Our target was homeobox protein HD-8 from the Nosematidae, or possibly just one domain of it. The site in question was built from helices and adjoining loops, and the binder was a nanobody of 123 residues.

Target sequence: MDEKEYDTVIGLLKLKSMNKSQTPHVKSKKTLKQKRILERVFQITSYPSSITQQDISIILNIPQRSVQIWFQNARHKLKNRTNKDELLDDNNEIPPSVLFKLVNDNKI

Starting nanobody: QVQLQESGGGLVQAGGSLRVSCAASGRTSSISTMAWFRQAPGKEREFLAAMLEYGLTRYGDSVRGRFTISRDYAKNSVDLQLDGLRPEDTAVYYCAASETLRLSSLPELYDYWGQGTQVTVSS

Predicted complex (target, then binder):
């Protein structure tokens, strides 16, 4: 599947999500799989863009605000473990192709 | 458990091109990130490029636009194409690998290292 096909898939999922998004999402506990996927995304970037956070929200079926808060909390836990200059020089937009490969990886 | 072997170094004239390759053997399924660094005499190891197993790449500022990292799935290798070479690119070029998905420019975050291949650029 090429990059355009991945972009098409995420676009269709966004449209499907909009048809169901009129009910506010009740706070819920993340599954172990969702937590592991978020931890793997965090290895790639600690500052995902708003677009990447929206893609994660749709792929994992969790509210985007919950994704945002998860990354805020993860950054607080990390702050003395690596060189901060290297973390701030990250690419904060992850292509949908990478996100789908990461989610579908059997290592989880 | 993972062994890395660089190849493709040598002598090239300024303005020329060279391709260095890094072959991985052993427990290669545990590798999530591969990277290239270089070290000139009397200098610290410099980050050049890194690639995730999923294809995402990162480049060092000094080589952006001149060097290209790519994967050769047939050889199970990660290659670095060196274009527009200058005498200041003369260095030992090192391959590194990590079991994490982090595209790090920090050498200490890489678990495995090759022995290096010499690249010499004459004026």
């Amino acid at each position: 599947m090429d990059e355009k096909e991945y972009d098409t898939v995420i676009g269709l999922l966004k449209l499907k999500s909009m048809n169901k998004s009129q009910t506010p999402h009740v706070k819920s506990k993340k599954t172990l799989k969702q937590k592991r996927i978020l931890e793997r995304v965090f290895q790639i970037t600690s500052y995902p863009s708003s677009i990447t956070q929206q893609d994660i929200s749709i792929i994992l079926n969790i509210p985007q605000r919950s994704v945002q808060i998860w990354f805020q909390n993860a950054r607080h836990k990390l702050k003395n473990r690596t060189n901060k200059d290297e973390l701030l020089d990250d690419n904060n937009e992850i292509p949908p192709s990478v996100l789908f490969k990461l989610v579908n990886d059997n290592k989880i | 458990q993972v062994q890395l072997q660089e190849s493709g170094g040598g002598l090239v004239q300024a303005g020329g091109s060279l391709r260095v390759s890094c072959a991985a053997s052993g427990r290669t399924s545990s590798i999530s990130t591969m990277a290239w660094f270089r070290q000139a005499p009397g200098k610290e190891r410099e980050f050049l490029a890194a690639m995730l197993e999923y294809g995402l790449t990162r480049y060092g500022d000094s080589v952006r636009g001149r060097f290209t990292i790519s994967r050769d799935y047939a050889k199970n290798s990660v290659d670095l194409q060196l274009d527009g070479l200058r005498p200041e690119d003369t260095a030992v070029y090192y391959c590194a690998a990590s079991e994490t998905l982090r595209l790090s420019s920090l050498p200490e975050l890489y678990d495995y290292w090759g022995q290096g291949t010499q690249v010499t650029v004459s004026s």

Every effect on binding described here, like every structure, was computed rather than measured. Numbering runs straight along each chain, with no antibody scheme.

At the outset, the binder's Y54, in CDR2, hydrogen-bonded to target R40 and D105 and lay against target V98, K101 and L102. From CDR3, binder L101 rested on target R40, Q43 and I44. Each trial began from the baseline, meaning the best design up to that point.

## Trial 1: position 106

We began in CDR3 with L106→Y, and predicted affinity showed no real departure from the baseline. The leucine had rested against target N83 and E86, whereas the larger tyrosine lay against target L87. One contact apparently stood in for the others, and the leucine stayed.

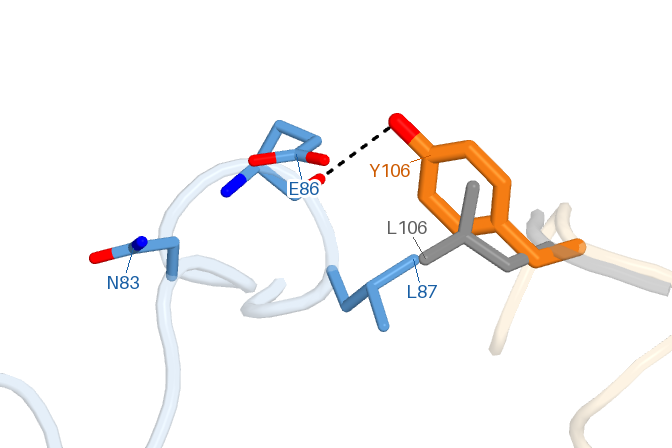
L106→Y beside target N83, E86 and L87, with the old side chain in gray, the new one in orange and the target's residues in blue. Only one of the repeated predictions is pictured each time, with dashes for its possible hydrogen bonds; the text goes by what most predictions agree on, which may be fewer bonds.

## Trial 2: position 103

In the same loop, the predicted effect of L103→V was stronger binding. The leucine had made no lasting contact, and the valine only grazed target L87 and L88. Elsewhere, however, target R40 gained a hydrogen bond from binder S32 and a salt bridge from binder E53, while binder L56 replaced L52 against target I44. Perhaps the shorter side chain let the loops settle better. V103 entered the baseline.

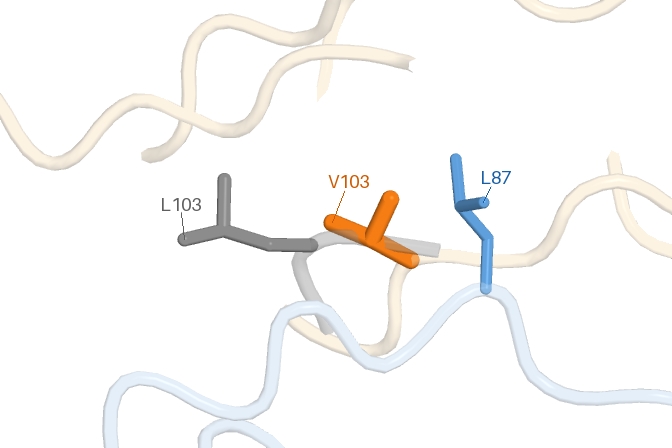
L103→V beside target L87.

## Trial 3: position 56

Next came L56→F in CDR2, which was predicted to make a worse binder. The phenylalanine kept leucine's contacts with target I44 and V98 and added N91, but the nanobody shifted. Although its R58, V103 and S105 found new contacts, its S32 and Y54 lost their hydrogen bonds to target R40, and its S29 lost a backbone bond to target K107. Accommodating the ring may have cost more than it returned, and L56 remained.

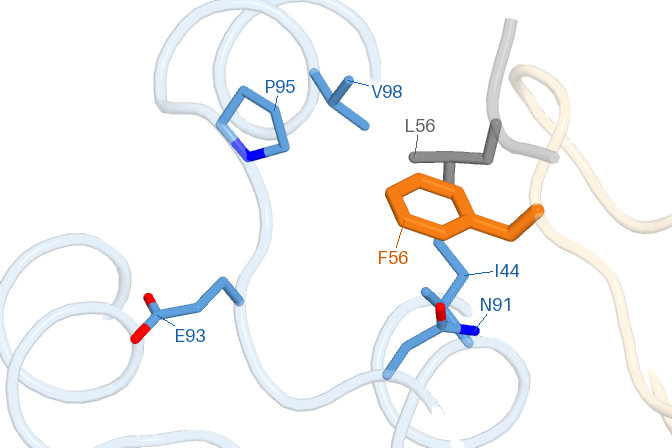
L56→F among target I44, N91, E93, P95 and V98.

## Trial 4: position 105

Against the baseline, the CDR3 variant S105→A tied on predicted affinity. The serine had only brushed target D85, and the alanine made no persistent contact. The hydroxyl seemed to contribute little at this stage, and the baseline stood.

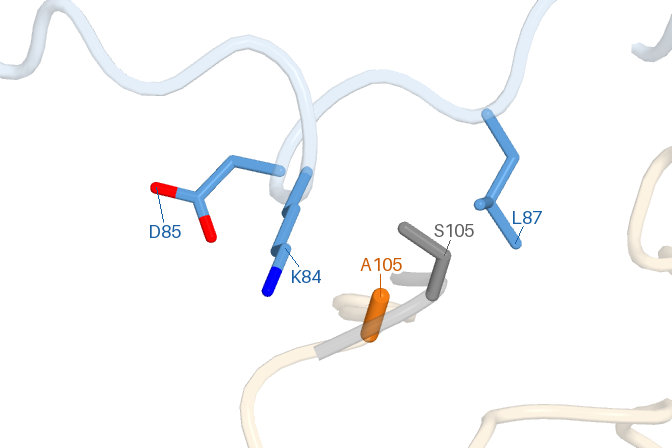
S105→A near target K84, D85 and L87.

## Trial 5: position 32

Following S32→E in CDR1, computed binding was essentially unaltered. A hydrogen bond to target R40 became a salt bridge, and binder S104 gained a hydrogen bond to target D85. So why no benefit? Binder E53 lost its own bridge to R40, suggesting that one carboxylate had simply displaced another. The substitution was not kept.

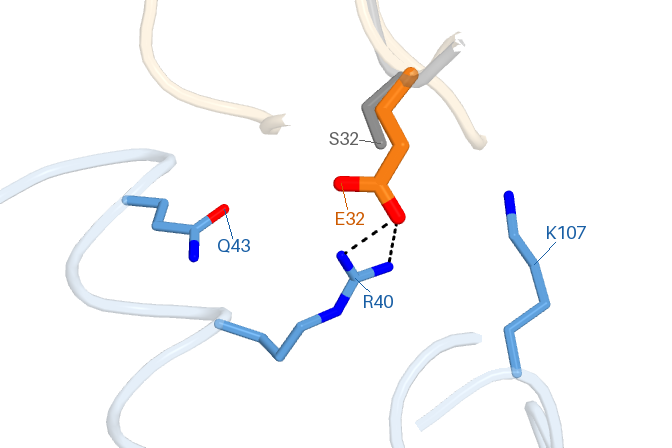
S32→E with target R40, Q43 and K107.

## Trial 6: positions 58 and 109

With R58→Y in CDR2 and L109→Q in CDR3, predicted affinity declined from the baseline. The arginine had lightly touched target I44, D89 and N91, while the tyrosine settled against N91. The glutamine just reached target E86, where leucine had had no regular partner, and binder L56 gained contact with target P95. Removing a positive charge near an acidic loop may have hurt, but we cannot separate the substitutions. Both were dropped.

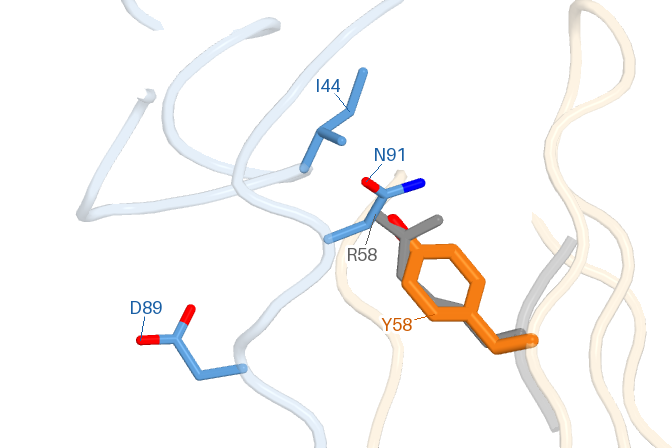
R58→Y beside target I44, D89 and N91.

## Trial 7: position 103

The expected effect of V103→Y in CDR3 was much weaker binding. Valine had sat at the fringe of target L87 and L88, and with tyrosine the nanobody could no longer be placed reliably. That left no contacts to inspect, but the predicted order of valine, then leucine, then tyrosine suggested limited room. V103 stayed.

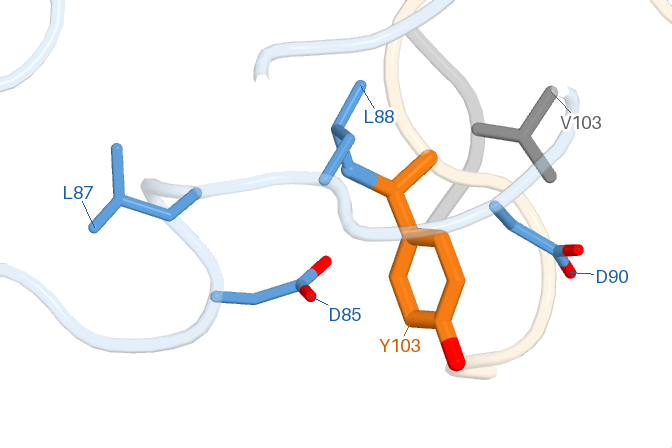
V103→Y with target D85, L87, L88 and D90.

## Trial 8: positions 54 and 109

Pairing Y54→L in CDR2 with L109→V in CDR3 gave what was predicted to be a far worse binder. Leucine still met target V98 and K101, but gave up tyrosine's contact with target L102 and its hydrogen bonds to target R40 and D105. Binder S32 also let go of R40. Position 109 had no settled contact before or after, so losing the tyrosine was the likelier cause, though it was not tested alone. Neither substitution was retained.

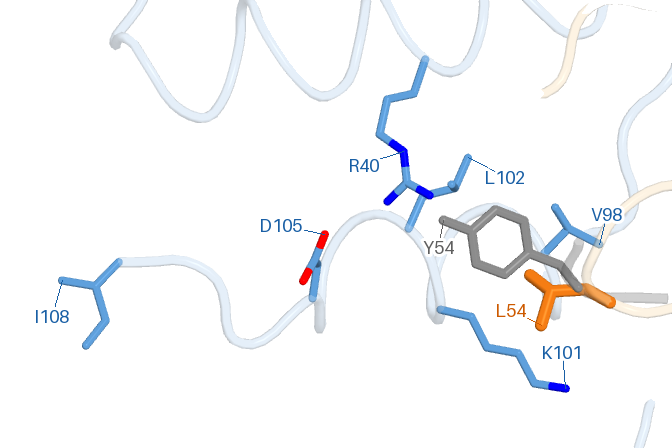
Y54→L among target R40, V98, K101, L102, D105 and I108.

## Trial 9: position 109

Against the baseline, L109→R in CDR3 came out level on modelled affinity. Unlike leucine, the arginine reached the target, forming a salt bridge with its D85. Binder R58 and L106 also gained contacts with target D90 and D85, respectively. These additions did not explain the flat result, although exposed salt bridges often earn little in water. The baseline was unchanged.

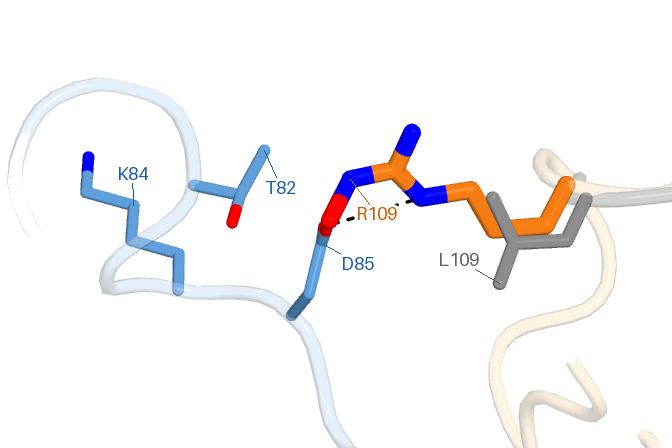
L109→R near target T82, K84 and D85.

## Trial 10: positions 108 and 109

Following E108→R and L109→W in CDR3, predicted binding was enhanced. Neither original residue had engaged the target consistently. Now the arginine formed a salt bridge with target E86, while the tryptophan hydrogen-bonded to E86 and spread across target T82, E86 and L87. A positive charge and a broad ring both plausibly suited this acidic stretch, though neither could take the credit alone. Both entered the baseline.

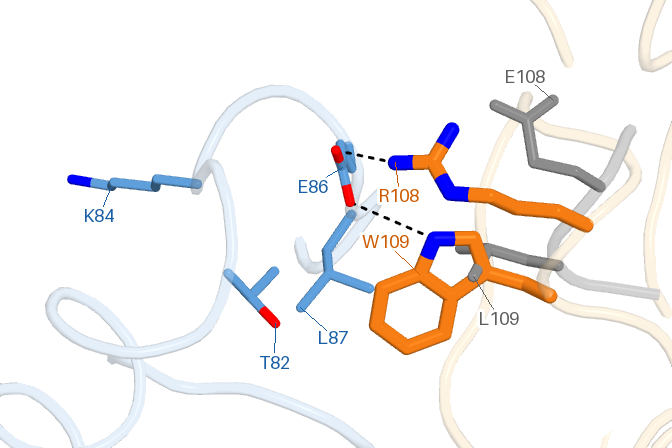
E108→R and L109→W with target T82, K84, E86 and L87.

## Trial 11: position 29

For S29→D in CDR1, computed affinity stayed about where it was. The serine's backbone had hydrogen-bonded to target K107, which the aspartate merely skimmed. No salt bridge formed despite the opposite charges, and S29 was retained.

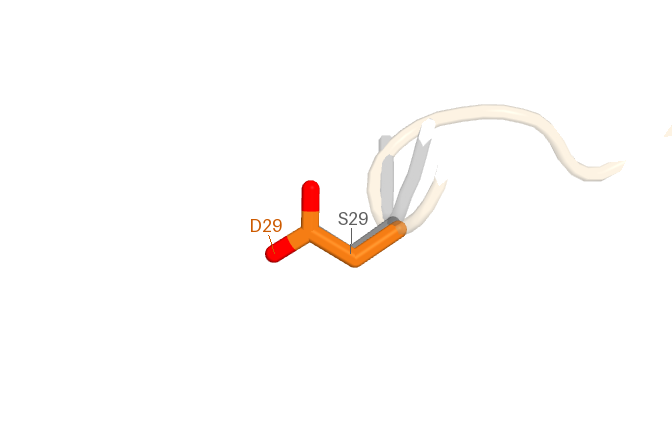
S29→D, with no target residue close enough to be drawn.

## Trial 12: position 57

The predicted effect of T57→A in CDR2 was much weaker binding. Yet neither residue held any contact with the target, and the only contact to change was a new one between binder R102 and target F42. The contacts did not account for this loss, and the substitution was set aside.

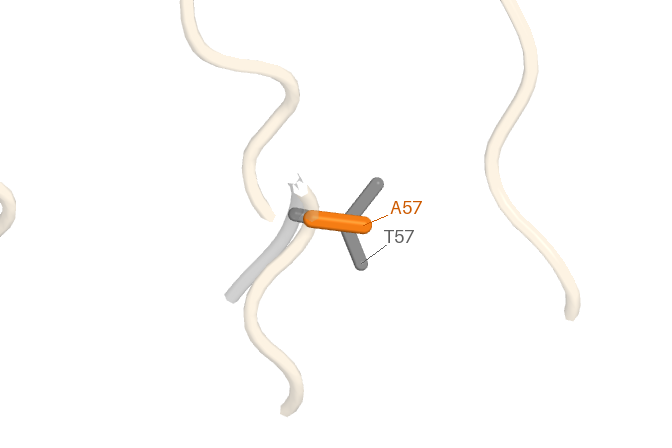
T57→A, with no target residue near enough to show.

## Trial 13: positions 57 and 105

Combining T57→A in CDR2 with S105→A in CDR3 was computed to make a far worse binder. Position 57 remained out of contact, and alanine at 105 brushed target E86 and L88 just as serine had. The earlier single substitutions pointed to T57→A as the cause. The baseline stood.

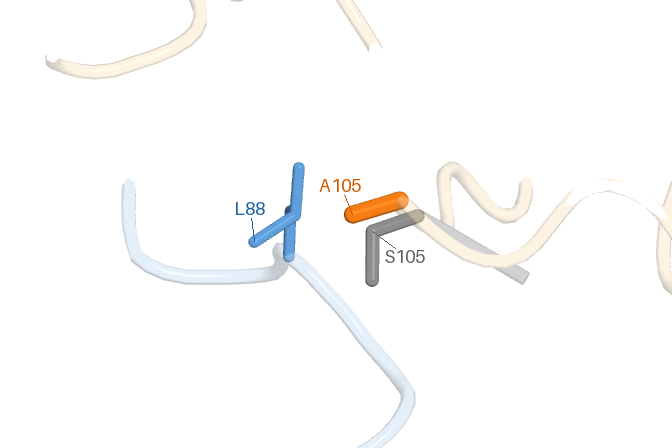
S105→A beside target L88.

## Trial 14: positions 54, 101 and 102

Against the baseline, a variant with Y54→G in CDR2 and L101→F and R102→N in CDR3 lost heavily on predicted affinity. Binder Y54 had linked target R40 and D105, binder L101 had covered target R40, Q43 and I44, and binder R102 had leaned on target Q43 and L87. With all of them replaced, no trustworthy arrangement of the complex emerged. Stripping away the tyrosine was a plausible cause, but the blame could not be divided. None was kept.

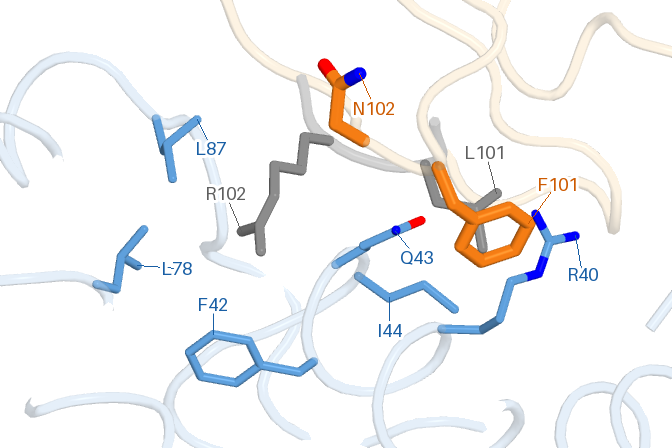
L101→F and R102→N laid onto the earlier design's pose, with target R40, F42, Q43, I44, L78 and L87.

## Trial 15: position 57

Following T57→L in CDR2, modelled binding was about the same. Leucine, like threonine, stayed clear of the target. Side-chain bulk might have supported the loop in this particular baseline, which would explain why alanine had fared differently. T57 remained.

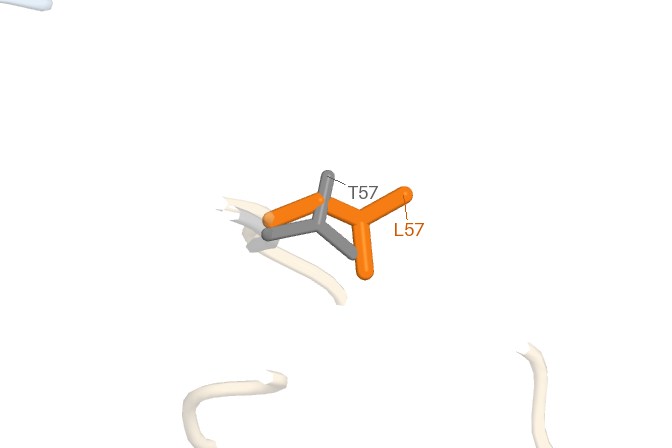
T57→L, with no target residue within drawing range.

## Trial 16: positions 32, 52 and 57

With S32→A in CDR1 and L52→N and T57→A in CDR2, predicted affinity improved over the baseline. Position 32 gave up its hydrogen bond to target R40, position 52 came to touch target I44 lightly, and position 57 still had no partner.

The larger change was that the nanobody shifted. Its Y54 traded packing against target V98 for R40, and its L56 traded target I44 for P95. Its R58 gained a hydrogen bond to the backbone of target D89, while its F47 left target L88. Notice that T57→A, so costly before, was accommodated here, perhaps because the accompanying substitutions reseated CDR2. All three were carried forward.

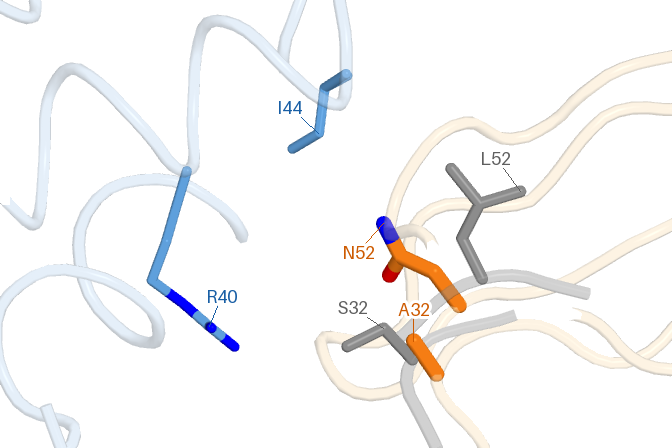
S32→A and L52→N with target R40 and I44.

## Trial 17: position 101

The expected effect of L101→Y in CDR3 was neither stronger nor weaker binding. Tyrosine still lay against target R40 and Q43 and added a hydrogen bond to R40. However, it gave up leucine's contact with target I44 and the backbone bond to Q43, and binder E53 lost its bridge to R40. Gains and losses apparently cancelled, so the leucine stayed.

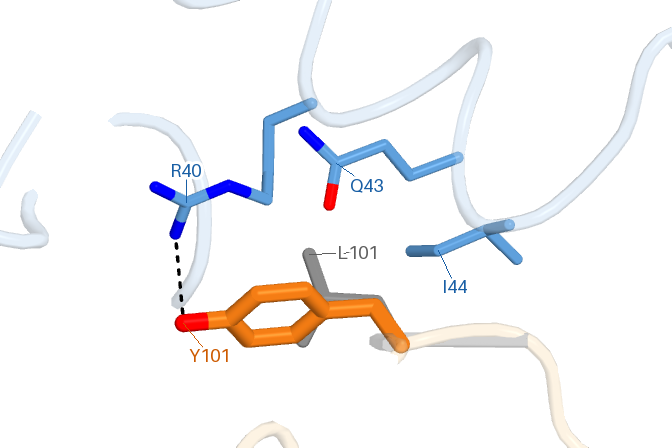
L101→Y against target R40, Q43 and I44.

## What the predictions favored

The best design was therefore that of trial 16, carrying S32→A, L52→N, T57→A, L103→V, E108→R and L109→W. It was predicted to bind far better than the starting nanobody, and its interface was modelled with confidence.

Final nanobody: QVQLQESGGGLVQAGGSLRVSCAASGRTSSIATMAWFRQAPGKEREFLAAMNEYGLARYGDSVRGRFTISRDYAKNSVDLQLDGLRPEDTAVYYCAASETLRVSSLPRWYDYWGQGTQVTVSS

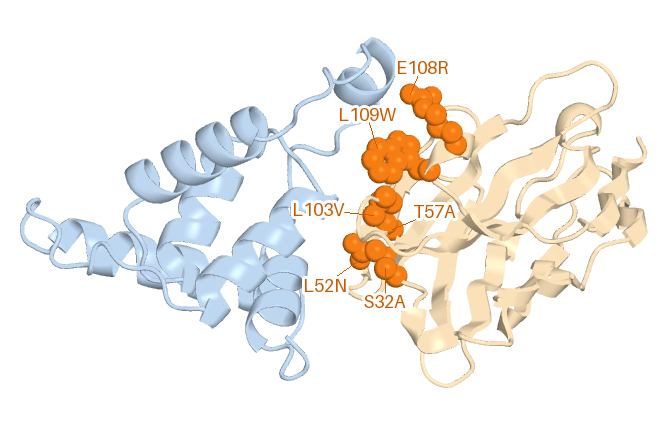
The whole final complex, with the target in pale blue, the binder in pale orange and the side chains that differ from the start as orange spheres.

So what did this target want? On its helices, the predictions favored hydrophobic packing secured by polar bonds. Binder Y54 hydrogen-bonded to target R40 and D105 while lying against target K101 and L102, and binder E53 paired with R40. Leucine suited binder position 56, against target P95 and V98, and was sufficient at binder position 101, against target R40, Q43 and I44.

Along the target's acidic stretch, the favored design offered positive charges and hydrogen-bond donors. Binder R58, R102 and R108 between them formed salt bridges to target D85, E86, D89 and D90. Binder S104 and S105 bonded to target D89, and binder L106 and W109 covered target E86. Charge alone was no guarantee, since arginine at 109 had brought no predicted gain.

Finally, the predictions favored a compact valine at binder position 103. They went against the aromatic rings tried at 56 and 103, against the variants that replaced Y54 or R58, and against alanine at 57 unless it came with the substitutions at 32 and 52.